Reading a nanobody's interface with RelE

The target is the mRNA-degrading endonuclease RelE from Bacteroidota, the toxin of the RelBE toxin-antitoxin system: MSFEIFTIPPFDKQLKALSKMYSSIKRDYDELLTELETDPLIGVAIGNQCRKLRMKISSKNKGKSGGGRVIAYVAISKNSVYLLAIYDKSEKETVSEKEISALLKFIED

The starting binder is a 121-residue nanobody: QVQLQESGGGLVQPGGSLRLSCAASGRISDNYNGSWFRQAPGKEREFVAVARGFLGSTFYADSVQGRFTVSRDDAKNTVYLQMNSLKPEDTAVYYCAIRQYVPGNGIDDYWGQGTQVTVSS

A model of the two together, with the target as the first chain:
């Protein structure tokens, strides 16, 4: 009952950048991946089989200003999740439909 | 093309330890999932453990959680499975799999030929 999780190059670059900014990123990301493997439908559906997930950033201040966001494409029939983008909510307001479409090209057959 | 070679299997007593290795030849990306599966006689192949790419985590089947540790050495293109506190129920052929996303190509999926692990007194 586990889903296989894959990443694409834009995601990897963003994750690396976050890990340099916040010391907790590896732990926080690890927790998100564990959750995704048991329930790939967490977060909010945003169309095109994509979901927007929250990821805490534990080393941010206690002020509870938003954590991170992850854009995931969920291929239920293939038991796979593709992580497309990850960002700090305080640095980026939203991911546009054009951005999502461009990211989806990384996973087209 | 990637070819996988498992090693490290063998006969071991209950409670013992083994370390399996899976060496990849050929070109693989840094961002791959290195997985172990196993198949006992008369049973379906089952997931054991996975080590994921950059900053990725590990994930384990419930039956091996706390006893097995999966890891990667990317300098050697090798995936490891450290198996401790082995039980007779762990007896199986263990398979290494490398799965990676390749732009324009989707998922590339490579499997080793397997290595036998036998746990018996």

The site spans strands and helices of RelE. It offers nonpolar side chains such as Phe6, Leu15 and Tyr82, along with the acidic Glu4, Asp12, Asp30 and Glu37. The nanobody meets them with its three binding loops, CDR1, CDR2 and CDR3. Numbering runs sequentially along each chain and follows no antibody scheme.

Every structure and binding verdict here comes from computation, not experiment. Each round alters the baseline, meaning the best design so far.

1. Is serine in place of the binder's Asn31, in CDR1, an upgrade or a downgrade for binding? Neither; the prediction is a sideways move. Asn31 hydrogen-bonds to the target's Thr7 and Asp12, while the shorter serine only grazes them. Those bonds seem dispensable here, and the baseline keeps asparagine.

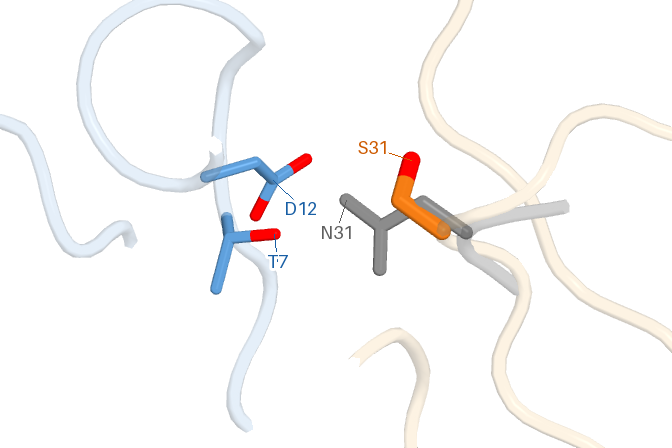
Serine in place of Asn31, with the old side chain in gray, the new one in orange and the target's Thr7 and Asp12 in blue. These views use one predicted model apiece and draw its polar contacts as dashes; a bond that most other predictions lack is treated as absent in the text.

2. Do tyrosine in place of Asn33 in CDR1 and glutamate in place of Phe54 in CDR2 improve the fit? No, predicted binding worsens. Asn33 hydrogen-bonds to the target's Glu4 and the backbone of Ile5, and Phe54 rests against its Lys16. The variant has no reliable pose. Added bulk at 33 or lost nonpolar surface at 54 could each be responsible.

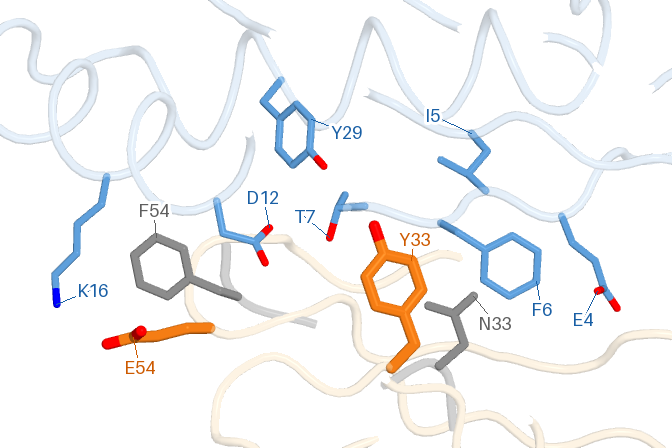
Tyrosine in place of Asn33 and glutamate in place of Phe54, with target residues including Glu4, Ile5 and Lys16.

3. Imagine asparagine in place of Arg99, in CDR3. How would affinity compare? It is predicted to be lower than the baseline's. Arg99 forms a salt bridge with the target's Glu4 and lies against its Phe6. Asparagine has neither the charge nor the reach, which may be why no convincing complex emerges.

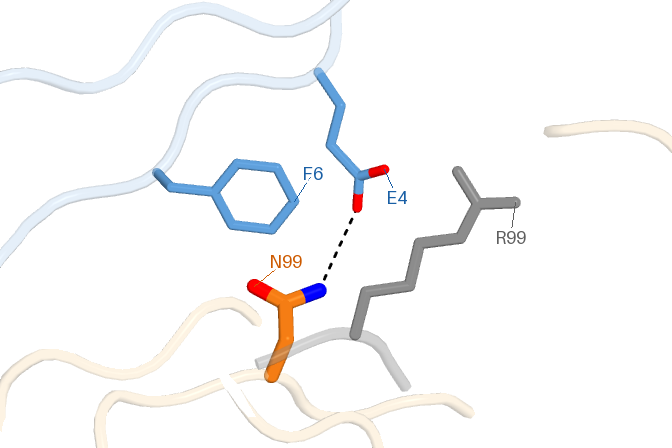
Asparagine in place of Arg99, near the target's Glu4 and Phe6.

4. Does tyrosine in place of the same Arg99 tend to improve or spoil binding? It is predicted to spoil it badly, and the binder's placement is again uncertain. A ring could in principle pack against the target's Phe6, but it cannot form a salt bridge with Glu4. Both replacements suggest that this position needs arginine's length and charge together.

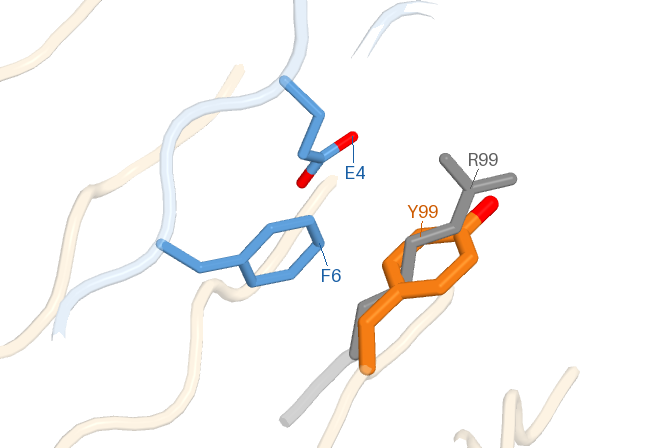
Tyrosine in place of Arg99, laid onto the earlier design's pose beside the target's Glu4 and Phe6.

5. Is aspartate in place of Asn31, in CDR1, a gain or a loss? Seemingly a large loss in predicted binding, with no dependable pose. Aspartate has nearly asparagine's shape, but it puts a negative charge where the amide bonds to the target's Thr7 and Asp12. Since neutral serine is tolerated, repulsion from Asp12 is a likely cause.

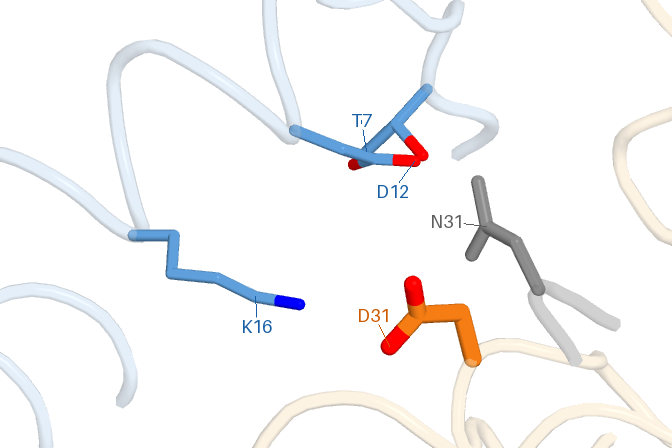
Aspartate in place of Asn31, near the target's Thr7, Asp12 and Lys16.

6. Would the nanobody bind better or worse with valine in place of Gly104, in CDR3? Much worse, according to the prediction. Gly104 only brushes the target's Glu108 and Asp109, and the variant cannot be placed with confidence. Such light contact explains little, but the loop may need glycine's flexibility or lack room for a branched side chain.

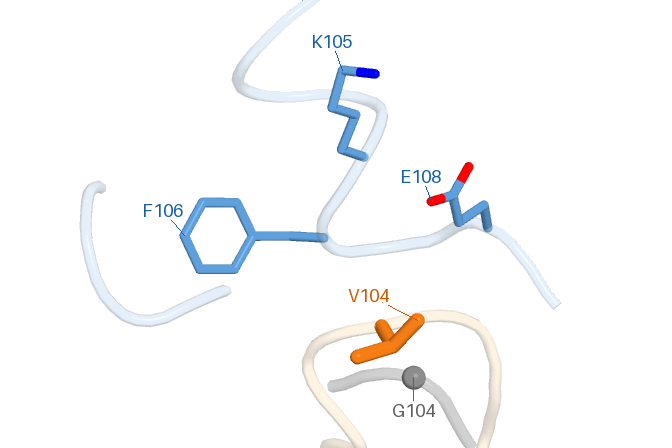
Valine in place of Gly104, laid onto the earlier design's pose near the target's Lys105, Phe106 and Glu108.

7. Do arginine in place of Asn33 in CDR1 and tyrosine in place of Phe54 in CDR2 make an upgrade or a downgrade? A predicted downgrade. No trustworthy pose remains to show what replaces Asn33's bonds to the target's Glu4 and Ile5, or Phe54's packing on its Lys16. Arginine might suit Glu4 in charge yet be too large, though neither change is tested alone.

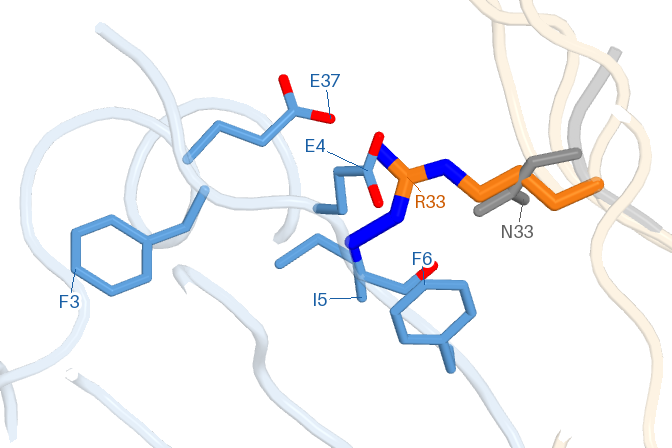
Arginine in place of Asn33, with target residues including Glu4, Ile5 and Glu37.

8. Does arginine in place of Ser57, in CDR2, make the surfaces more complementary? No, modelled binding worsens. Ser57 hydrogen-bonds to the target's Asp30, whereas the arginine variant finds no well-defined pose. An opposite charge looks attractive, but a gap that serine can bridge may be too tight for so long a side chain.

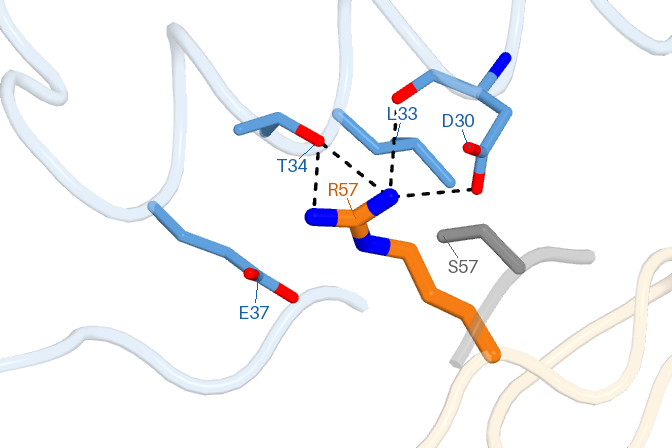
Arginine in place of Ser57, near the target's Asp30, Leu33, Thr34 and Glu37.

9. Suppose the only change is valine in place of the binder's Ile107, in CDR3. How would affinity compare? It is predicted to be higher. Isoleucine packs against the target's Phe6 and Tyr82, and valine keeps just Phe6. Meanwhile, in CDR2, Phe54 gains contact with the target's Leu15 and Leu55 with its Tyr29, so the smaller residue may let the whole binder settle more closely. Val107 enters the baseline.

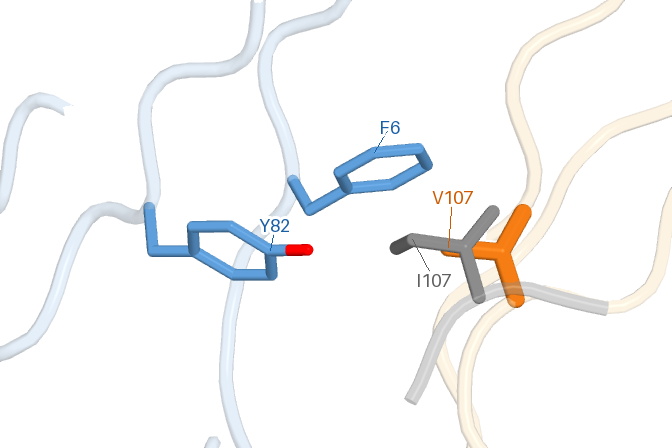
Valine in place of the binder's Ile107, beside the target's Phe6 and Tyr82.

10. Do lysine in place of Ser57 in CDR2 and glutamate in place of Gly106 in CDR3 help or harm binding? They are predicted to harm it greatly, leaving no credible pose. In the baseline, Ser57 bonds to the target's Asp30 and touches its Leu33, while Gly106 skims its Asp109. Lysine may crowd the site, and glutamate may be repelled by Asp109; their effects cannot be separated.

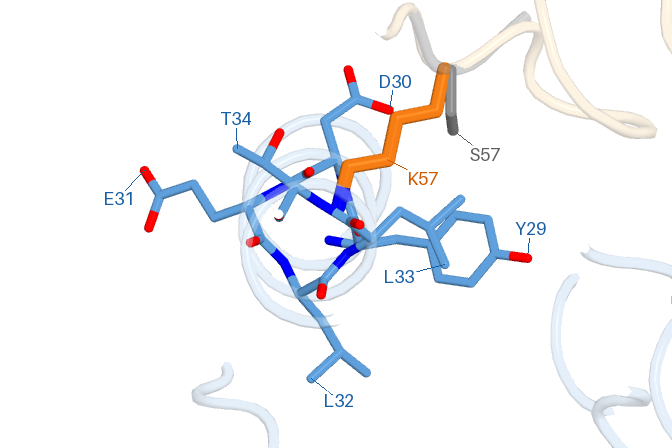
Lysine in place of Ser57, laid onto the earlier design's pose near target residues including Asp30 and Leu33.

11. Would you call lysine in place of Tyr101, in CDR3, a gain or a loss? A heavy loss, as modelled. Tyr101 nestles among the target's Phe6, Ile8, Tyr82, Phe106 and Ile107, and hydrogen-bonds to the backbone of the last two. The lysine variant has no settled pose, plausibly because burying a charge in this nonpolar patch is costly.

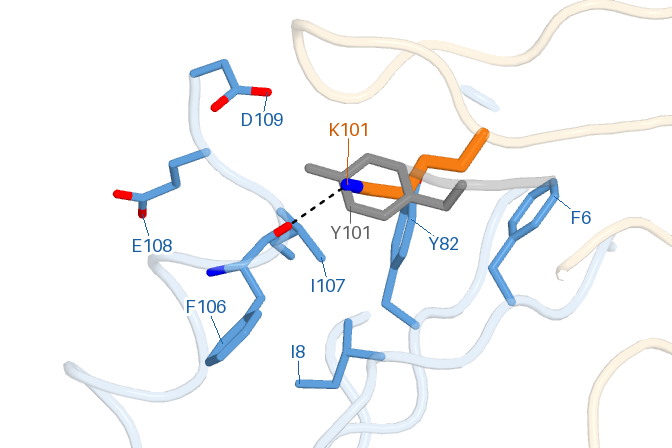
Lysine in place of Tyr101, with target residues including Phe6, Ile8, Tyr82 and Phe106.

12. Would binding be better or worse with isoleucine in place of Phe54, in CDR2? Far better, the prediction says. Phenylalanine lies against the target's Leu15 and Lys16; isoleucine keeps both and adds Asp12. A compact, branched side chain may fit this helix better than a flat ring. Elsewhere, Asn31 loses its bond to the target's Thr7, Leu55 its contact with Tyr29, and Tyr101 its packing on Phe106. Ile54 is carried forward.

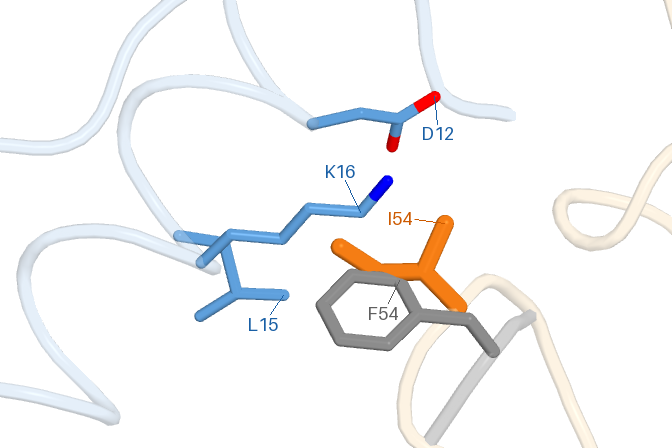
Isoleucine in place of Phe54, against the target's Asp12, Leu15 and Lys16.

13. Are serine in place of Asn31 in CDR1 and valine in place of Tyr101 in CDR3 an upgrade or a downgrade? Together, a predicted upgrade. Position 31 only grazes the target's Thr7 and Asp12, before and after. Valine retains tyrosine's packing on the target's Phe6 and Tyr82 but gives up its Ile107 and the bond to its Phe106 backbone. The binder's Gly104 and Asn105 now make backbone-to-backbone hydrogen bonds with the target's Phe106 and Glu108, respectively, while Phe59 loses touch with the target's Thr34. Removing the ring may let CDR3 draw closer, though valine is never tested alone. Both changes join the baseline.

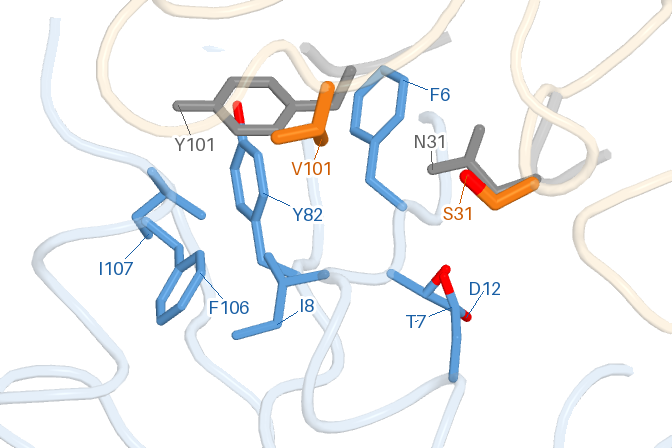
Valine in place of Tyr101 and serine in place of Asn31, with target residues including Phe6, Asp12, Tyr82 and Phe106.

14. Does isoleucine in place of the binder's Asp30, in CDR1, improve the fit? No, predicted binding is about unchanged. Aspartate scarcely reaches the target's Lys16, and isoleucine makes no lasting contact. The position appears peripheral, and the baseline keeps aspartate.

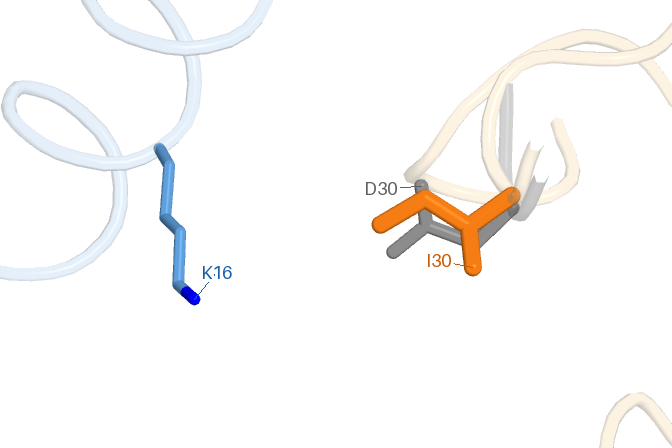
Isoleucine in place of the binder's Asp30, near the target's Lys16.

15. Picture tyrosine in place of Gln100, in CDR3. Where would affinity stand? Higher than the baseline's, by prediction. Both side chains merely brush the target's Phe6, so direct contact does not explain it. The binder's Gly106 gains a backbone-to-backbone hydrogen bond with the target's Glu108, suggesting that tyrosine helps shape the loop. Tyr100 is kept.

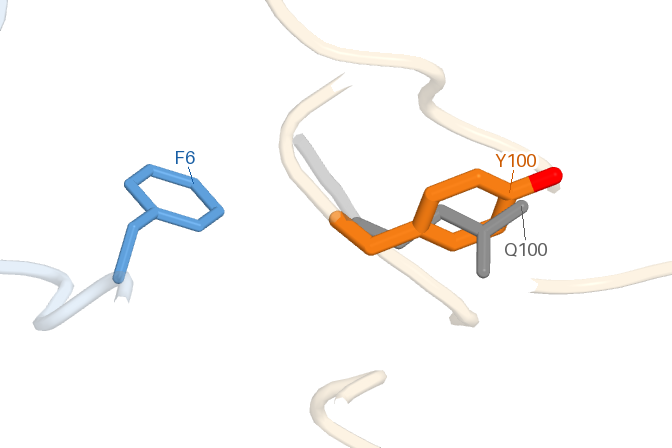
Tyrosine in place of Gln100, near the target's Phe6.

16. Does serine in place of Gly106, in CDR3, tend to improve or spoil binding? It is expected to spoil it severely. Glycine's backbone bond to the target's Glu108 disappears, and serine only skims Asp109. Farther away, Asn33 loses its packing and Arg52 its salt bridge with the target's Glu4, and Leu55 loses a backbone hydrogen bond to the target's Lys26. Even a small side chain may reshape this turn enough to shift the binder.

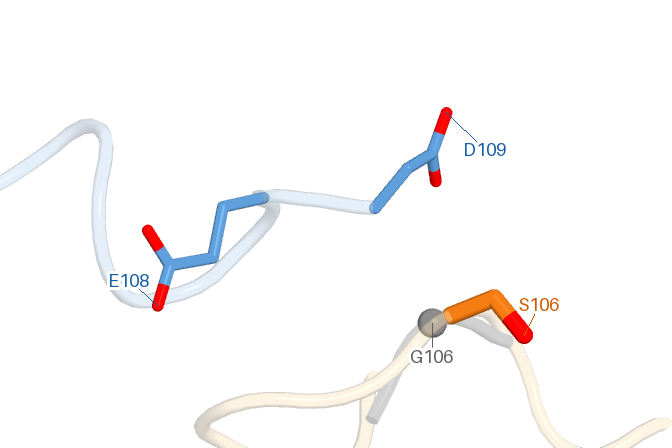
Serine in place of Gly106, near the target's Glu108 and Asp109.

17. Is tyrosine in place of Ser31, in CDR1, a gain or a loss? Apparently a loss in predicted binding. In the current baseline, Ser31 hydrogen-bonds to the target's Asp12, whereas tyrosine simply leans on it. Val101 picks up contact with the target's Ile8, yet that does not compensate. A small, neutral polar group seems to suit this spot better than a ring.

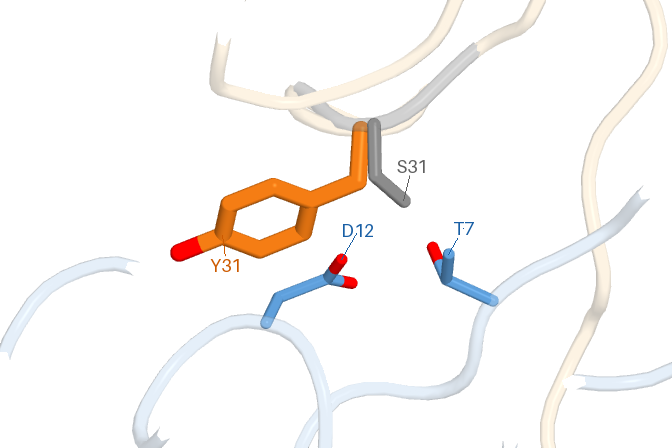
Tyrosine in place of Ser31, beside the target's Thr7 and Asp12.

18. Would binding be better or worse with glutamine in place of Ser31 in CDR1 and threonine in place of Val101 in CDR3? Worse, as computed. Glutamine trades serine's hydrogen bond to the target's Asp12 for packing. Threonine keeps valine's contacts with the target's Phe6 and Tyr82 and adds a bond to its Thr7 backbone. However, the backbone bonds from Leu55 to the target's Lys26 and from Gly106 to its Glu108 are lost. Either change could be the cause.

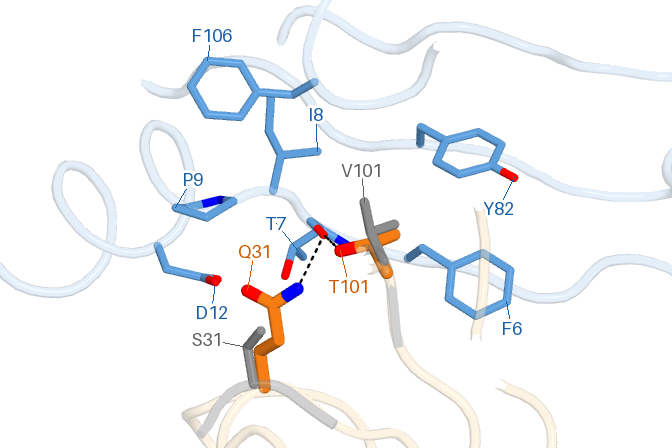
Threonine in place of Val101 and glutamine in place of Ser31, with target residues including Phe6, Thr7, Asp12 and Tyr82.

19. Is asparagine in place of Gly106, in CDR3, an upgrade or a downgrade? A steep downgrade in the prediction. Asparagine packs against the target's Lys78 but forfeits the backbone bond to its Glu108. As with serine, Asn33's packing on the target's Glu4, Arg52's salt bridge to it and Leu55's bond to the target's Lys26 all go. The turn seems to need glycine.

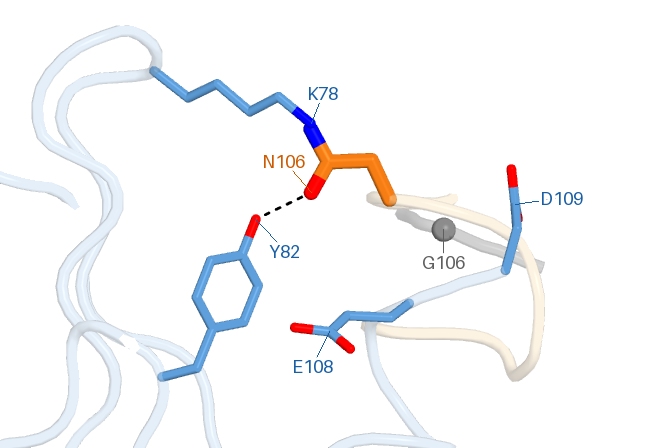
Asparagine in place of Gly106, near the target's Lys78, Tyr82, Glu108 and Asp109.

The best design is the baseline from round 15, carrying Ser31, Ile54, Tyr100, Val101 and Val107. It is predicted to bind far better than the start, with a confidently modelled interface: QVQLQESGGGLVQPGGSLRLSCAASGRISDSYNGSWFRQAPGKEREFVAVARGILGSTFYADSVQGRFTVSRDDAKNTVYLQMNSLKPEDTAVYYCAIRYVVPGNGVDDYWGQGTQVTVSS

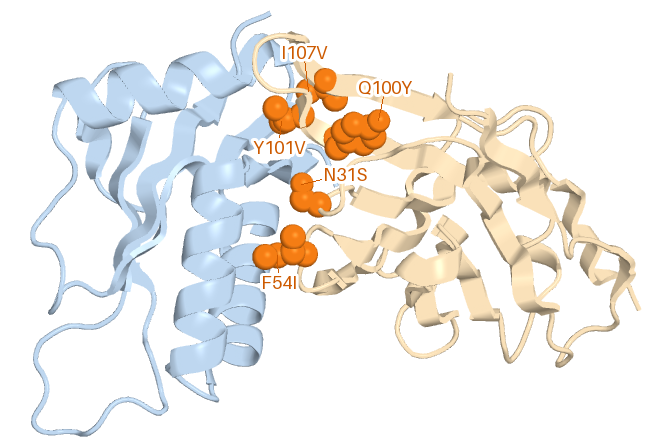
The final complex, with the target in pale blue, the binder in pale orange and the side chains that differ from the start as orange spheres.

So what does RelE want from a binder? The predictions favor compact nonpolar side chains on its two hydrophobic patches. The binder's Val101 and Val107 cover the target's Phe6 and Tyr82, with Pro103 nearby on its Pro9 and Phe106. On the helices, Ile54 and Leu55 share the target's Leu15 and reach its Lys16 and Tyr29, respectively.

For the target's acidic residues, the predictions favor mostly small, neutral partners: Ser31 for Asp12, Asn33 for Glu4 and Ser57 for Asp30. The binder's Arg52, never varied, supplies salt bridges to Glu4 and Glu37. Arg99 is worth keeping too, although in the final model it packs on the target's Phe6 without its original salt bridge.

In CDR3, the predictions favor tyrosine at 100 and glycine at 104 and 106, with residues 104 to 106 bonding backbone to backbone with the target's Phe106 and Glu108. They argue against negative charge or bulk at binder position 31, long basic side chains at 57, lysine at 101, and replacing either glycine.